# Designing a minibinder against a chorismate mutase

The target was chorismate mutase from *Photobacterium sanguinicancri*.

Target sequence: MTTYTSPASQDLFTAINLRLSFMKAVALYKATHHQPIEDPLREEIVLNKAKAEAIEKGLNPEQLESFFKAQIAVAKAIQYRHRADWLSLPSSSLPRDLQNDIHPTLITLGSSITEHIADYIRENRALTSSDFDAFNQTITTKHVTDRDKQLLFMALVAIKNND

Starting binder sequence: DDEEEELQELAQEIFSFLVKDKELSESDVRYLIRAIKRLRRHPQGRGAARLAYRLLYDIVEKNGDSDFARRIRRSLR

Folding the sequences together gives this model.
């Protein structure tokens, strides 16, 4: 393996992709229950948890927050794109429980992402542009655009230790 | 495409099951091990399978069952 061999970065990218992949289930629940995609209260909870975990793990909390803001923005875009698809091809699937199933899973994945970022930075000074090809290949969630991937990766690369 | 979406749905099912706020029974763990192995069978599922294995192991180990955690590690070898 001549370009990139670290399991830590691959696990990080996999966790990001997995978290994004739940946005179809979130969108289905919200469509079924006539709820808006924007949920400012929950978004604030996610950002506050990310900042607190950044402090615990020795990461810059503002930079980690900016990455989670990018994830939230992409997550909402994915949800809108599914909702647009369903206008002409409605889903007949039953939605998963948002509060008791999906949200706890997203919280756990968010914490896993933060932990992997901290571990990767501790072992390697930072992610660089050379990691983008692996990131791009790992993010396979439907309705994630190339621009979304660039936004996420740029925010991810910006995260440094708090020192 | 269809296979990639099926793998993604399987990964979602595994992770949702793992994070539910209840104790995992031995039958739950057996189901999870089989599901993780199905996911790992495909190259595109190996990353998610590794994450799921680590989470399952952490849950069992935090509950203080080191023998059970070792059995899980052997099963997912």
């Amino acid at each position: 393996m001549t370009t990139y061999t670290s399991p830590a970065s691959q696990d990080l990218f996999t966790a990001i992709n997995l978290r994004l992949s739940f946005m179809k289930a979130v969108a289905l629940y919200k469509a079924t229950h006539h709820q808006p995609i924007e949920d400012p209260l929950r978004e604030e909870i996610v950002l506050n948890k990310a900042k607190a975990e950044a402090i615990e793990k020795g990461l810059n909390p503002e930079q980690l927050e900016s990455f989670f803001k990018a994830q939230i923005a992409v997550a909402k875009a994915i949800q809108y794109r599914h909702r647009a698809d369903w206008l002409s091809l409605p889903s007949s699937s039953l939605p998963r429980d948002l509060q008791n199933d999906i949200h706890p899973t997203l919280i756990t994945l968010g914490s896993s992402i933060t932990e992997h970022i901290a571990d990767y930075i501790r072992e390697n000074r930072a992610l660089t542009s050379s990691d983008f090809d692996a990131f791009n290949q790992t993010i396979t969630t439907k309705h994630v655009t190339d621009r979304d991937k660039q936004l996420l990766f740029m925010a991810l690369v910006a995260i440094k230790n708090n020192d | 495409d269809d296979e990639e979406e099926e793998l993604q749905e399987l990964a979602q099912e595994i992770f949702s099951f793992l994070v539910k706020d209840k104790e995992l029974s031995e039958s739950d763990v057996r189901y999870l091990i089989r599901a993780i192995k199905r996911l790992r069978r495909h190259p595109q599922g190996r990353g998610a399978a590794r994450l799921a294995y680590r989470l399952l192991y952490d849950i069992v180990e935090k509950n203080g069952d080191s023998d059970f955690a070792r059995r899980i590690r052997r099963s997912l070898r």

All structures and binding outcomes described here were computed, not measured.

## Design 1: E13Q/G47W/L51M

The E13Q/G47W/L51M variant was predicted to bind far worse than the starting design. In the starting binder, Glu13 on helix 1 grazed the target's Arg96. On helix 3, Gly47 grazed target Thr14, while Leu51 packed against Asp11, Thr14 and Ala15. The variant had no reliable binding pose. Tryptophan may have been too bulky for glycine's place, although the other substitutions could have contributed.

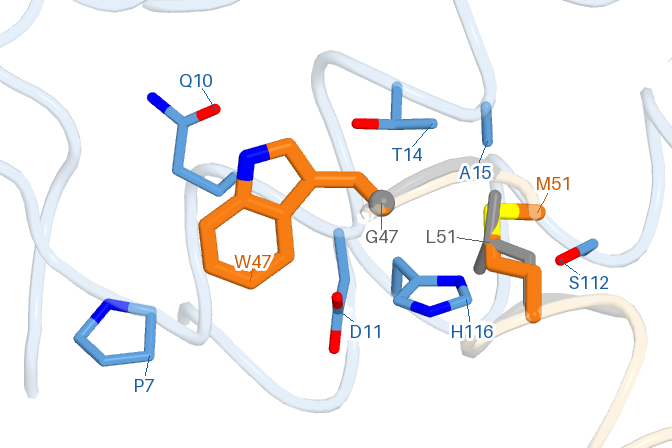
L51M and G47W near target Asp11, Thr14 and Ala15, with old side chains in gray, new ones in orange and target residues in blue. Only one of the repeated predictions is pictured each time, with dashes for its possible hydrogen bonds; the text goes by what most predictions agree on, which may be fewer bonds.

## Design 2: E5M/F15W

The predicted effect of E5M/F15W was strongly destabilizing for binding. On the binder's first helix, Glu5 had formed a salt bridge with target Lys24, and Phe15 had rested against target Leu18 and Leu109. Methionine cannot supply that charge, and tryptophan may have overfilled the hydrophobic site. No dependable pose emerged to distinguish these explanations.

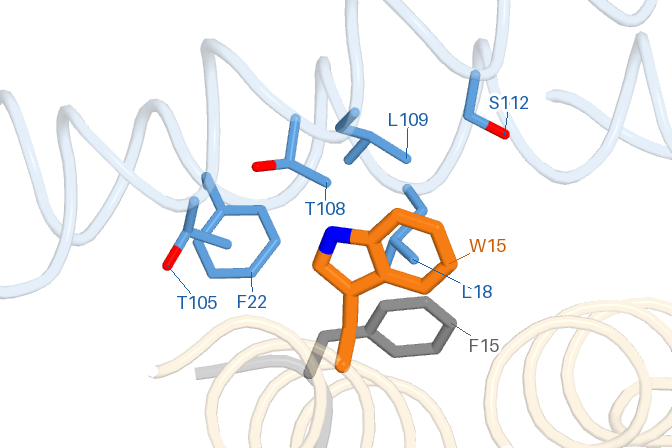
F15W among target Leu18, Phe22 and Leu109.

## Design 3: F15L/L55V

F15L/L55V rendered the binder less potent in the prediction. Leu15 still reached target Leu18 and Leu109, but Val55 on helix 3 only brushed target Thr108, against which Leu55 had packed. The binder's Ala11 settled against Leu18, while its Gln8 lost Ser21 and its Leu51 lost Asp11 and Thr14. The smaller side chains apparently filled the interface less well.

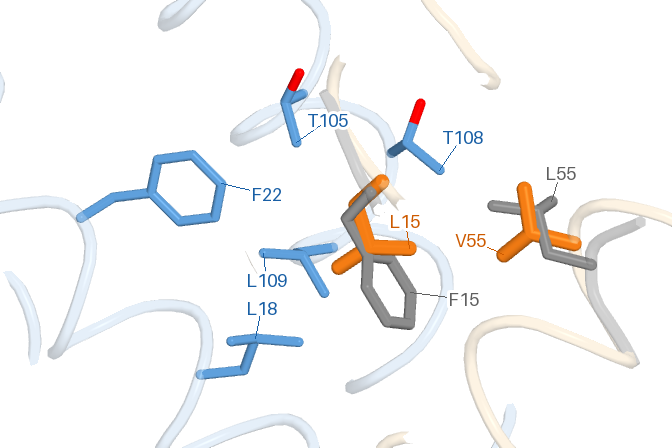
F15L and L55V with target Leu18, Thr108 and Leu109.

## Design 4: Q8A/R50K

Compared with the working design, still the starting sequence, the binder carrying Q8A/R50K showed a loss of predicted affinity. Gln8 on helix 1 had lain against target Ser21, whereas alanine made no lasting contact. Lys50 on helix 3 preserved arginine's salt bridge with target Asp11 and also packed against it. The missing glutamine contact was thus the more visible cost, though lysine was not tested alone.

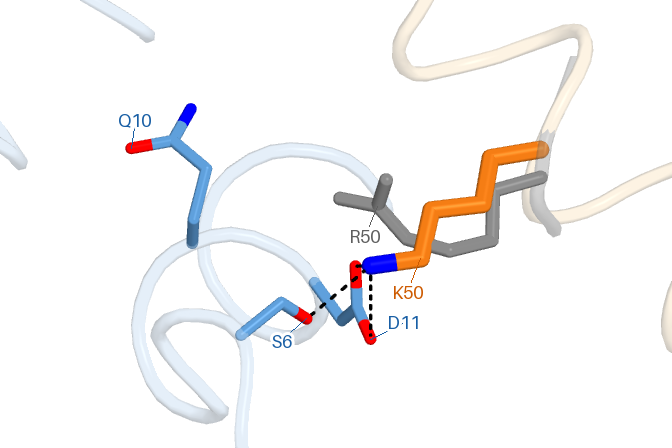
R50K beside target Ser6, Gln10 and Asp11.

## Design 5: A11F/L51T

The A11F/L51T variant was expected to bind much more weakly, and its placement on the target was uncertain. The binder's Ala11, on helix 1, had just reached target Leu18, so phenylalanine may have crowded that spot. Threonine, shorter and more polar than Leu51, probably also covered target Thr14 and Ala15 poorly.

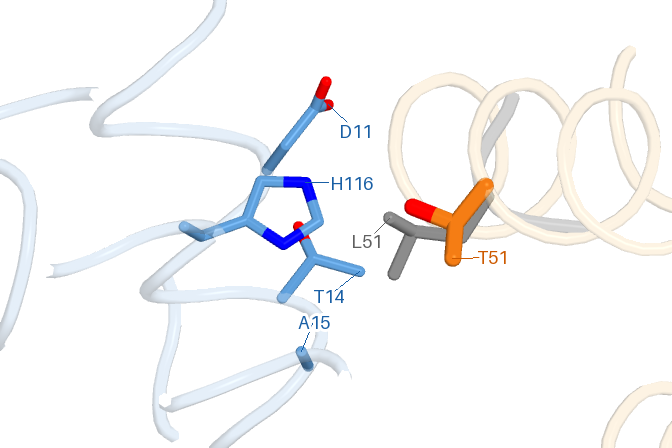
L51T, laid onto the earlier design's pose, near target Asp11, Thr14 and Ala15.

## Design 6: Q8E/F15D/S16I

Q8E/F15D/S16I was computed to destabilize binding severely, leaving no trustworthy pose. The binder's Ser16, on helix 1, had hydrogen-bonded to the target loop residues Arg96 and Asp101, which an isoleucine side chain cannot do. Replacing Phe15 with aspartate would bring a charge against the target's leucines, a likely penalty. Glu8 added another charge where glutamine had met target Ser21.

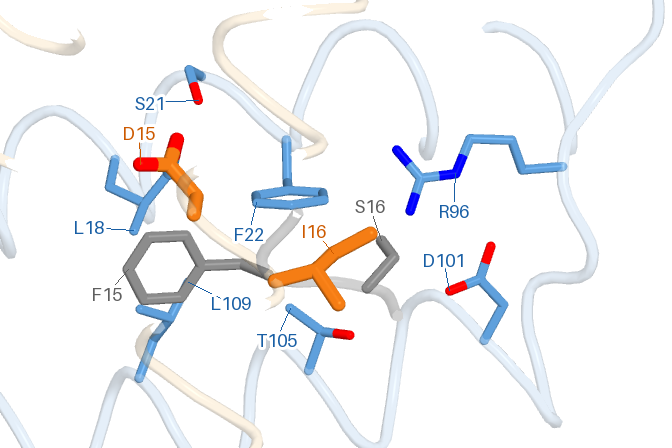
F15D and S16I with target Leu18, Arg96, Asp101 and Leu109.

## Design 7: V19A/L76M

V19A/L76M made the binder more potent in the prediction. Val19 on helix 1 had packed against target Thr105 and Thr108, and alanine retained only Thr105. Position 76, on helix 4, made no persistent target contact as either leucine or methionine. A smaller residue at 19 may have let the helices sit more comfortably, but the contacts did not explain the gain. This variant became the working design.

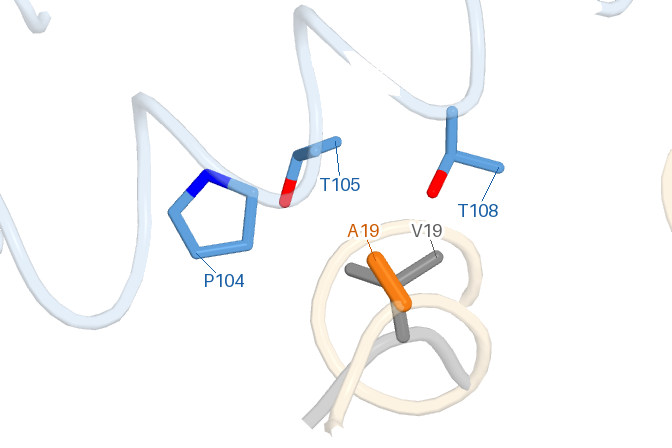
V19A facing target Pro104, Thr105 and Thr108.

## Design 8: F15H/R50N

Relative to the new working design, the F15H/R50N binder suffered a large loss of predicted affinity and could not be placed reliably. Histidine kept a ring at position 15, but a polar one, presumably less suited to target Leu18 and Leu109. Neutral asparagine could not reproduce Arg50's salt bridge with target Asp11.

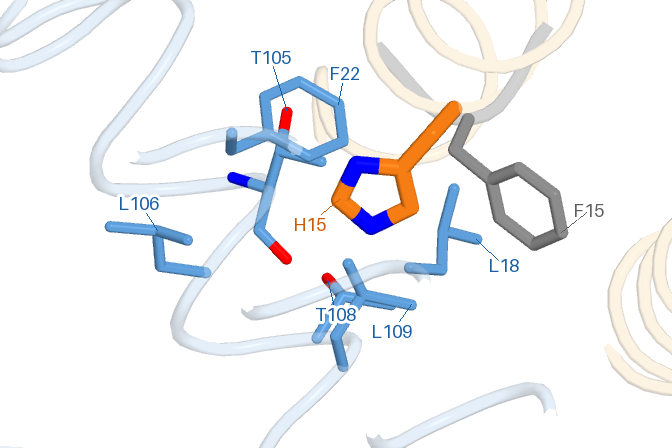
F15H, laid onto the earlier design's pose, near target Leu18, Phe22 and Leu109.

## Design 9: E13D/S16Q/L51M

The E13D/S16Q/L51M variant was modelled as a weaker binder. Asp13 turned a glancing contact with target Arg96 into a salt bridge, and the binder's Gln12 gained a hydrogen bond to the same arginine. Met51 packed against target Thr14 and Ala15, as leucine had. Gln16 lay against Arg96 and Asp101 but lacked serine's hydrogen bond to Asp101, a loss that may have outweighed the additions.

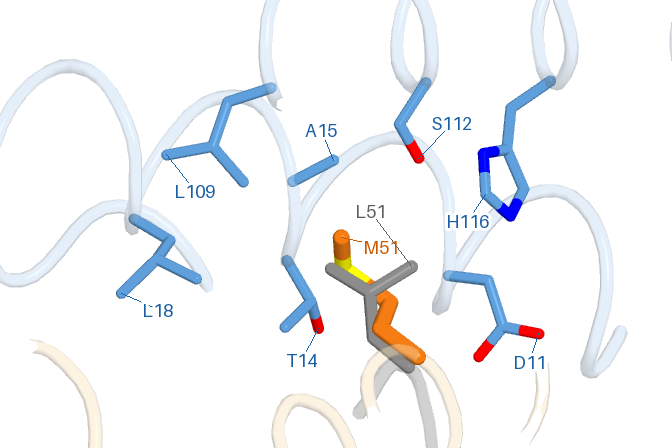
L51M near target Thr14, Ala15 and Leu18.

## Design 10: A11G/A48K

The computed effect of A11G/A48K was unfavorable for binding. Glycine gave up Ala11's light contact with target Leu18, and it also tends to weaken helices. On helix 3, Ala48 had skimmed target Thr14, and lysine merely skimmed Thr14 and Leu18. Its charge found no partner on the target and probably offered little in return.

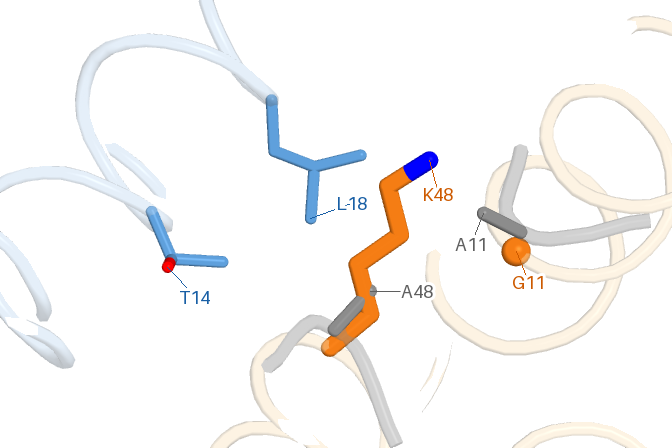
A48K and A11G beside target Thr14 and Leu18.

## Design 11: Q12N/L51H

Q12N/L51H left the binder far less potent in the prediction. Gln12 on helix 1 had hydrogen-bonded to both the side chain and backbone of target Ser21 while packing against Phe22. The shorter asparagine lost the backbone bond. His51 abandoned target Thr14 and Ala15, instead packing against Leu18 and hydrogen-bonding to Ser112, and the binder's Phe15 exchanged Leu109 for Phe22. New salt bridges from binder Glu5 and Glu9 to target Lys142 and Lys24, respectively, apparently could not compensate.

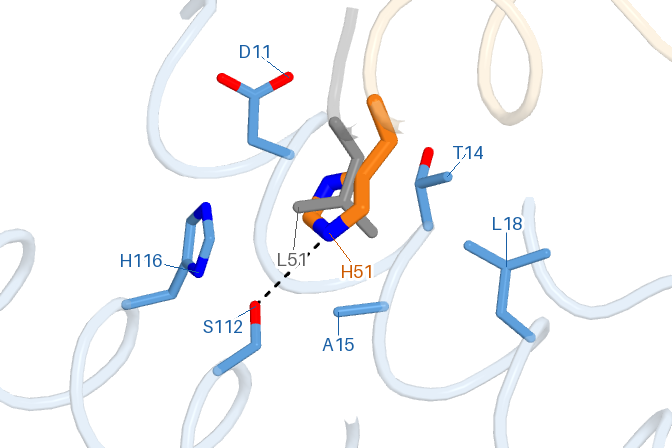
L51H among target Thr14, Ala15, Leu18 and Ser112.

## Design 12: S16D/A19V/L51M

Against the working design, the binder carrying S16D/A19V/L51M showed a steep fall in predicted affinity, with no credible pose. Val19 undid an earlier substitution beside target Thr105, but both it and Met51 had appeared in designs with well-defined poses. Suspicion therefore fell on Asp16, whose negative charge could repel target Asp101, a former hydrogen-bond partner of serine.

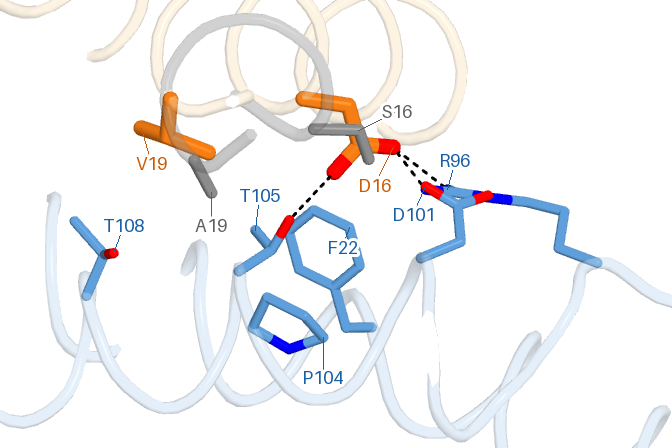
S16D and A19V near target Arg96, Asp101 and Thr105.

## Design 13: Q8T/F15E/R50G

The Q8T/F15E/R50G variant was predicted to bind far worse, and its pose was unresolved. Threonine shortened the side chain that had met target Ser21, glutamate put a charge where Phe15 had met the target's leucines, and glycine removed the partner of target Asp11. Any of these could have contributed.

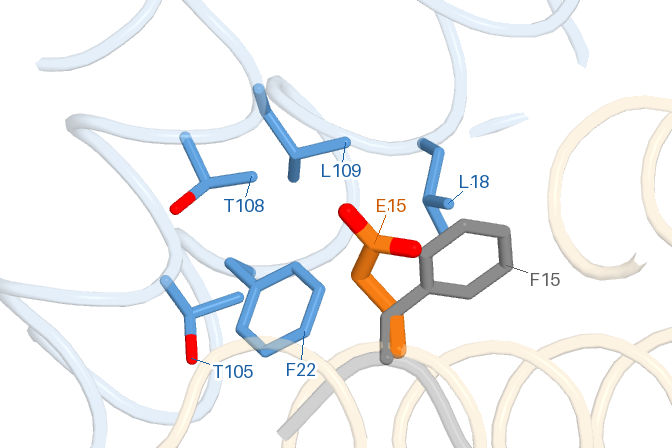
F15E with target Leu18, Phe22 and Leu109.

## Design 14: F15W/G47Q

F15W/G47Q was calculated to be highly destabilizing for binding. As in Design 2, tryptophan at position 15 coincided with the loss of a reliable pose, suggesting that the site at target Leu18 and Leu109 could not accommodate it. The effect of glutamine replacing Gly47, near target Thr14, could not be separated out.

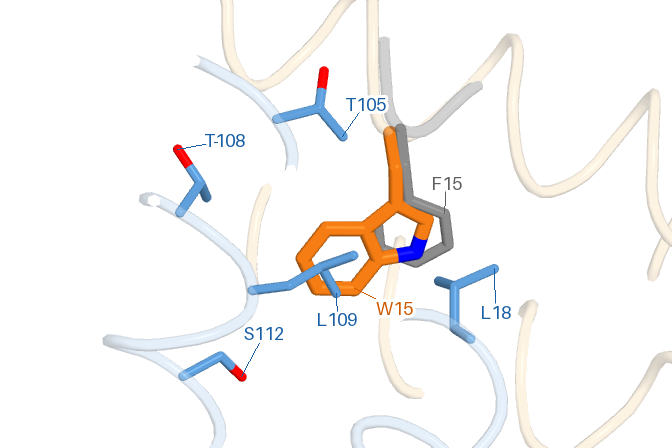
F15W near target Leu18, Thr108 and Leu109.

## Design 15: A48L/R54K

A48L/R54K rendered the binder much less potent in the model. Arg54 on helix 3 had paired with target Asp11 at the start, but in the working design it formed salt bridges with Glu115 and Asp119 and a hydrogen bond with His116. Lysine kept only Glu115. Leu48 packed against target Leu18, where alanine had only brushed Thr14, and the pose shifted. The binder's Gln8 and Gln12 gained hydrogen bonds to Arg96, but its Ser16 lost Asp101 and its Leu51 lost Ala15. The larger residue at 48 may have displaced the binder.

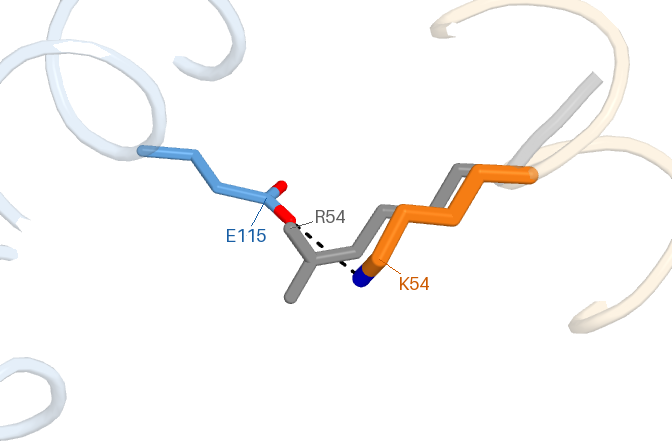
R54K near target Glu115, with the old binder laid onto the new pose.

## Design 16: F15I/G47L/R54Q

In comparison with the working design, the F15I/G47L/R54Q binder lost much of its predicted affinity and had no convincing pose. Isoleucine, although hydrophobic, may have lacked the shape to replace Phe15 against target Leu18 and Leu109. Leu47 added nonpolar bulk beside target Thr14, and Gln54 removed the charge that had paired with Glu115 and Asp119.

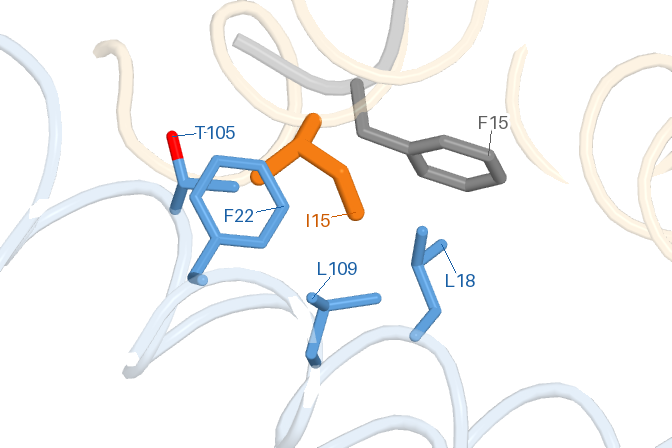
F15I, laid onto the earlier design's pose, near target Leu18, Phe22 and Leu109.

## Design 17: R41A/G47N/R54K

The R41A/G47N/R54K variant was predicted to bind better. Asn47 packed against target Gln10 and Thr14, a polar surface that glycine had scarcely reached. Lys54 traded Glu115 and Asp119 for a salt bridge with Asp11, keeping the hydrogen bond to His116, and the binder's Ala19 gained contact with Thr108. Position 41, on helix 2, had no sustained target contact before or after.

Asn47 was a plausible source of the gain, though no substitution was isolated. Lys54 had also appeared in the much weaker Design 15, so its value probably depended on its surroundings. All three substitutions were carried forward.

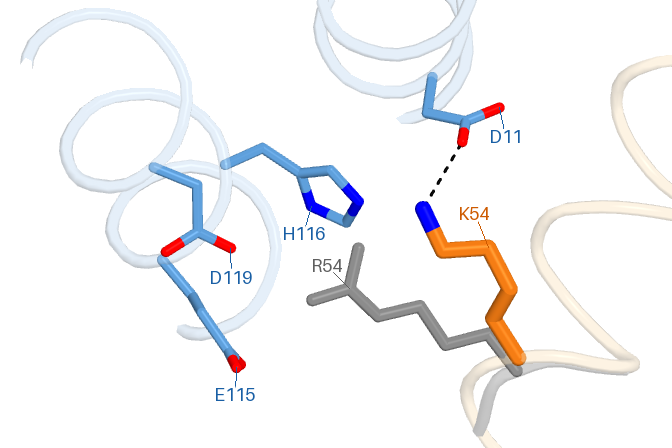
R54K among target Asp11, Glu115, His116 and Asp119.

## The final design

Design 17 was the best overall. It carried V19A/R41A/G47N/R54K/L76M and was predicted to bind far better than the starting design, with a confidently modelled interface.

Final binder sequence: DDEEEELQELAQEIFSFLAKDKELSESDVRYLIRAIKRLRAHPQGRNAARLAYKLLYDIVEKNGDSDFARRIRRSMR

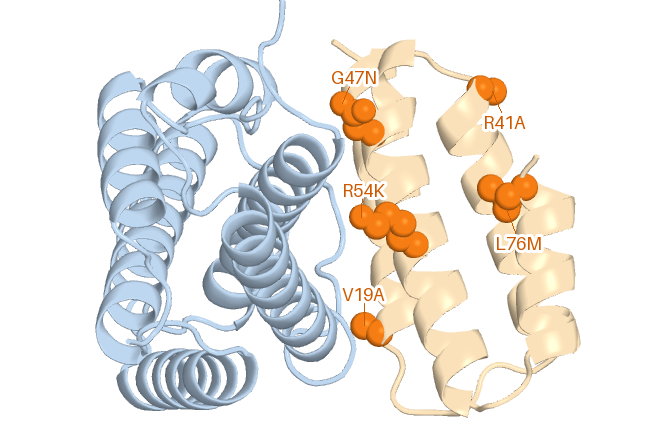
The final complex, with the target in pale blue, the binder in pale orange and side chains that differ from the start as orange spheres.

## What this target wants from a binder

On binder helix 1, the predictions favored phenylalanine at position 15, against target Leu18 and Leu109. Every design that replaced it fared worse, though always with other substitutions present. Around it, they favored glutamine at 8 and 12 for target Ser21, with Gln12 also reaching Phe22. Serine suited position 16, bonding to Arg96 and Asp101, and alanine suited position 19, against Thr105 and Thr108.

On helix 3, the predictions favored a compact polar asparagine at 47 against target Gln10 and Thr14, leucine at 51 over Thr14 and Ala15, and positive charges at 50 and 54 to engage Asp11. The binder's Asp58 remained close to the like-charged target Glu115, a possible repulsion that went untested.

The predictions argued against charged, polar or oversized residues at 15, acidic or hydrophobic residues at 16, added bulk at 11 and 48, and polar residues at 51. They also gave little reason to pursue extra salt bridges at the expense of established packing and hydrogen bonds.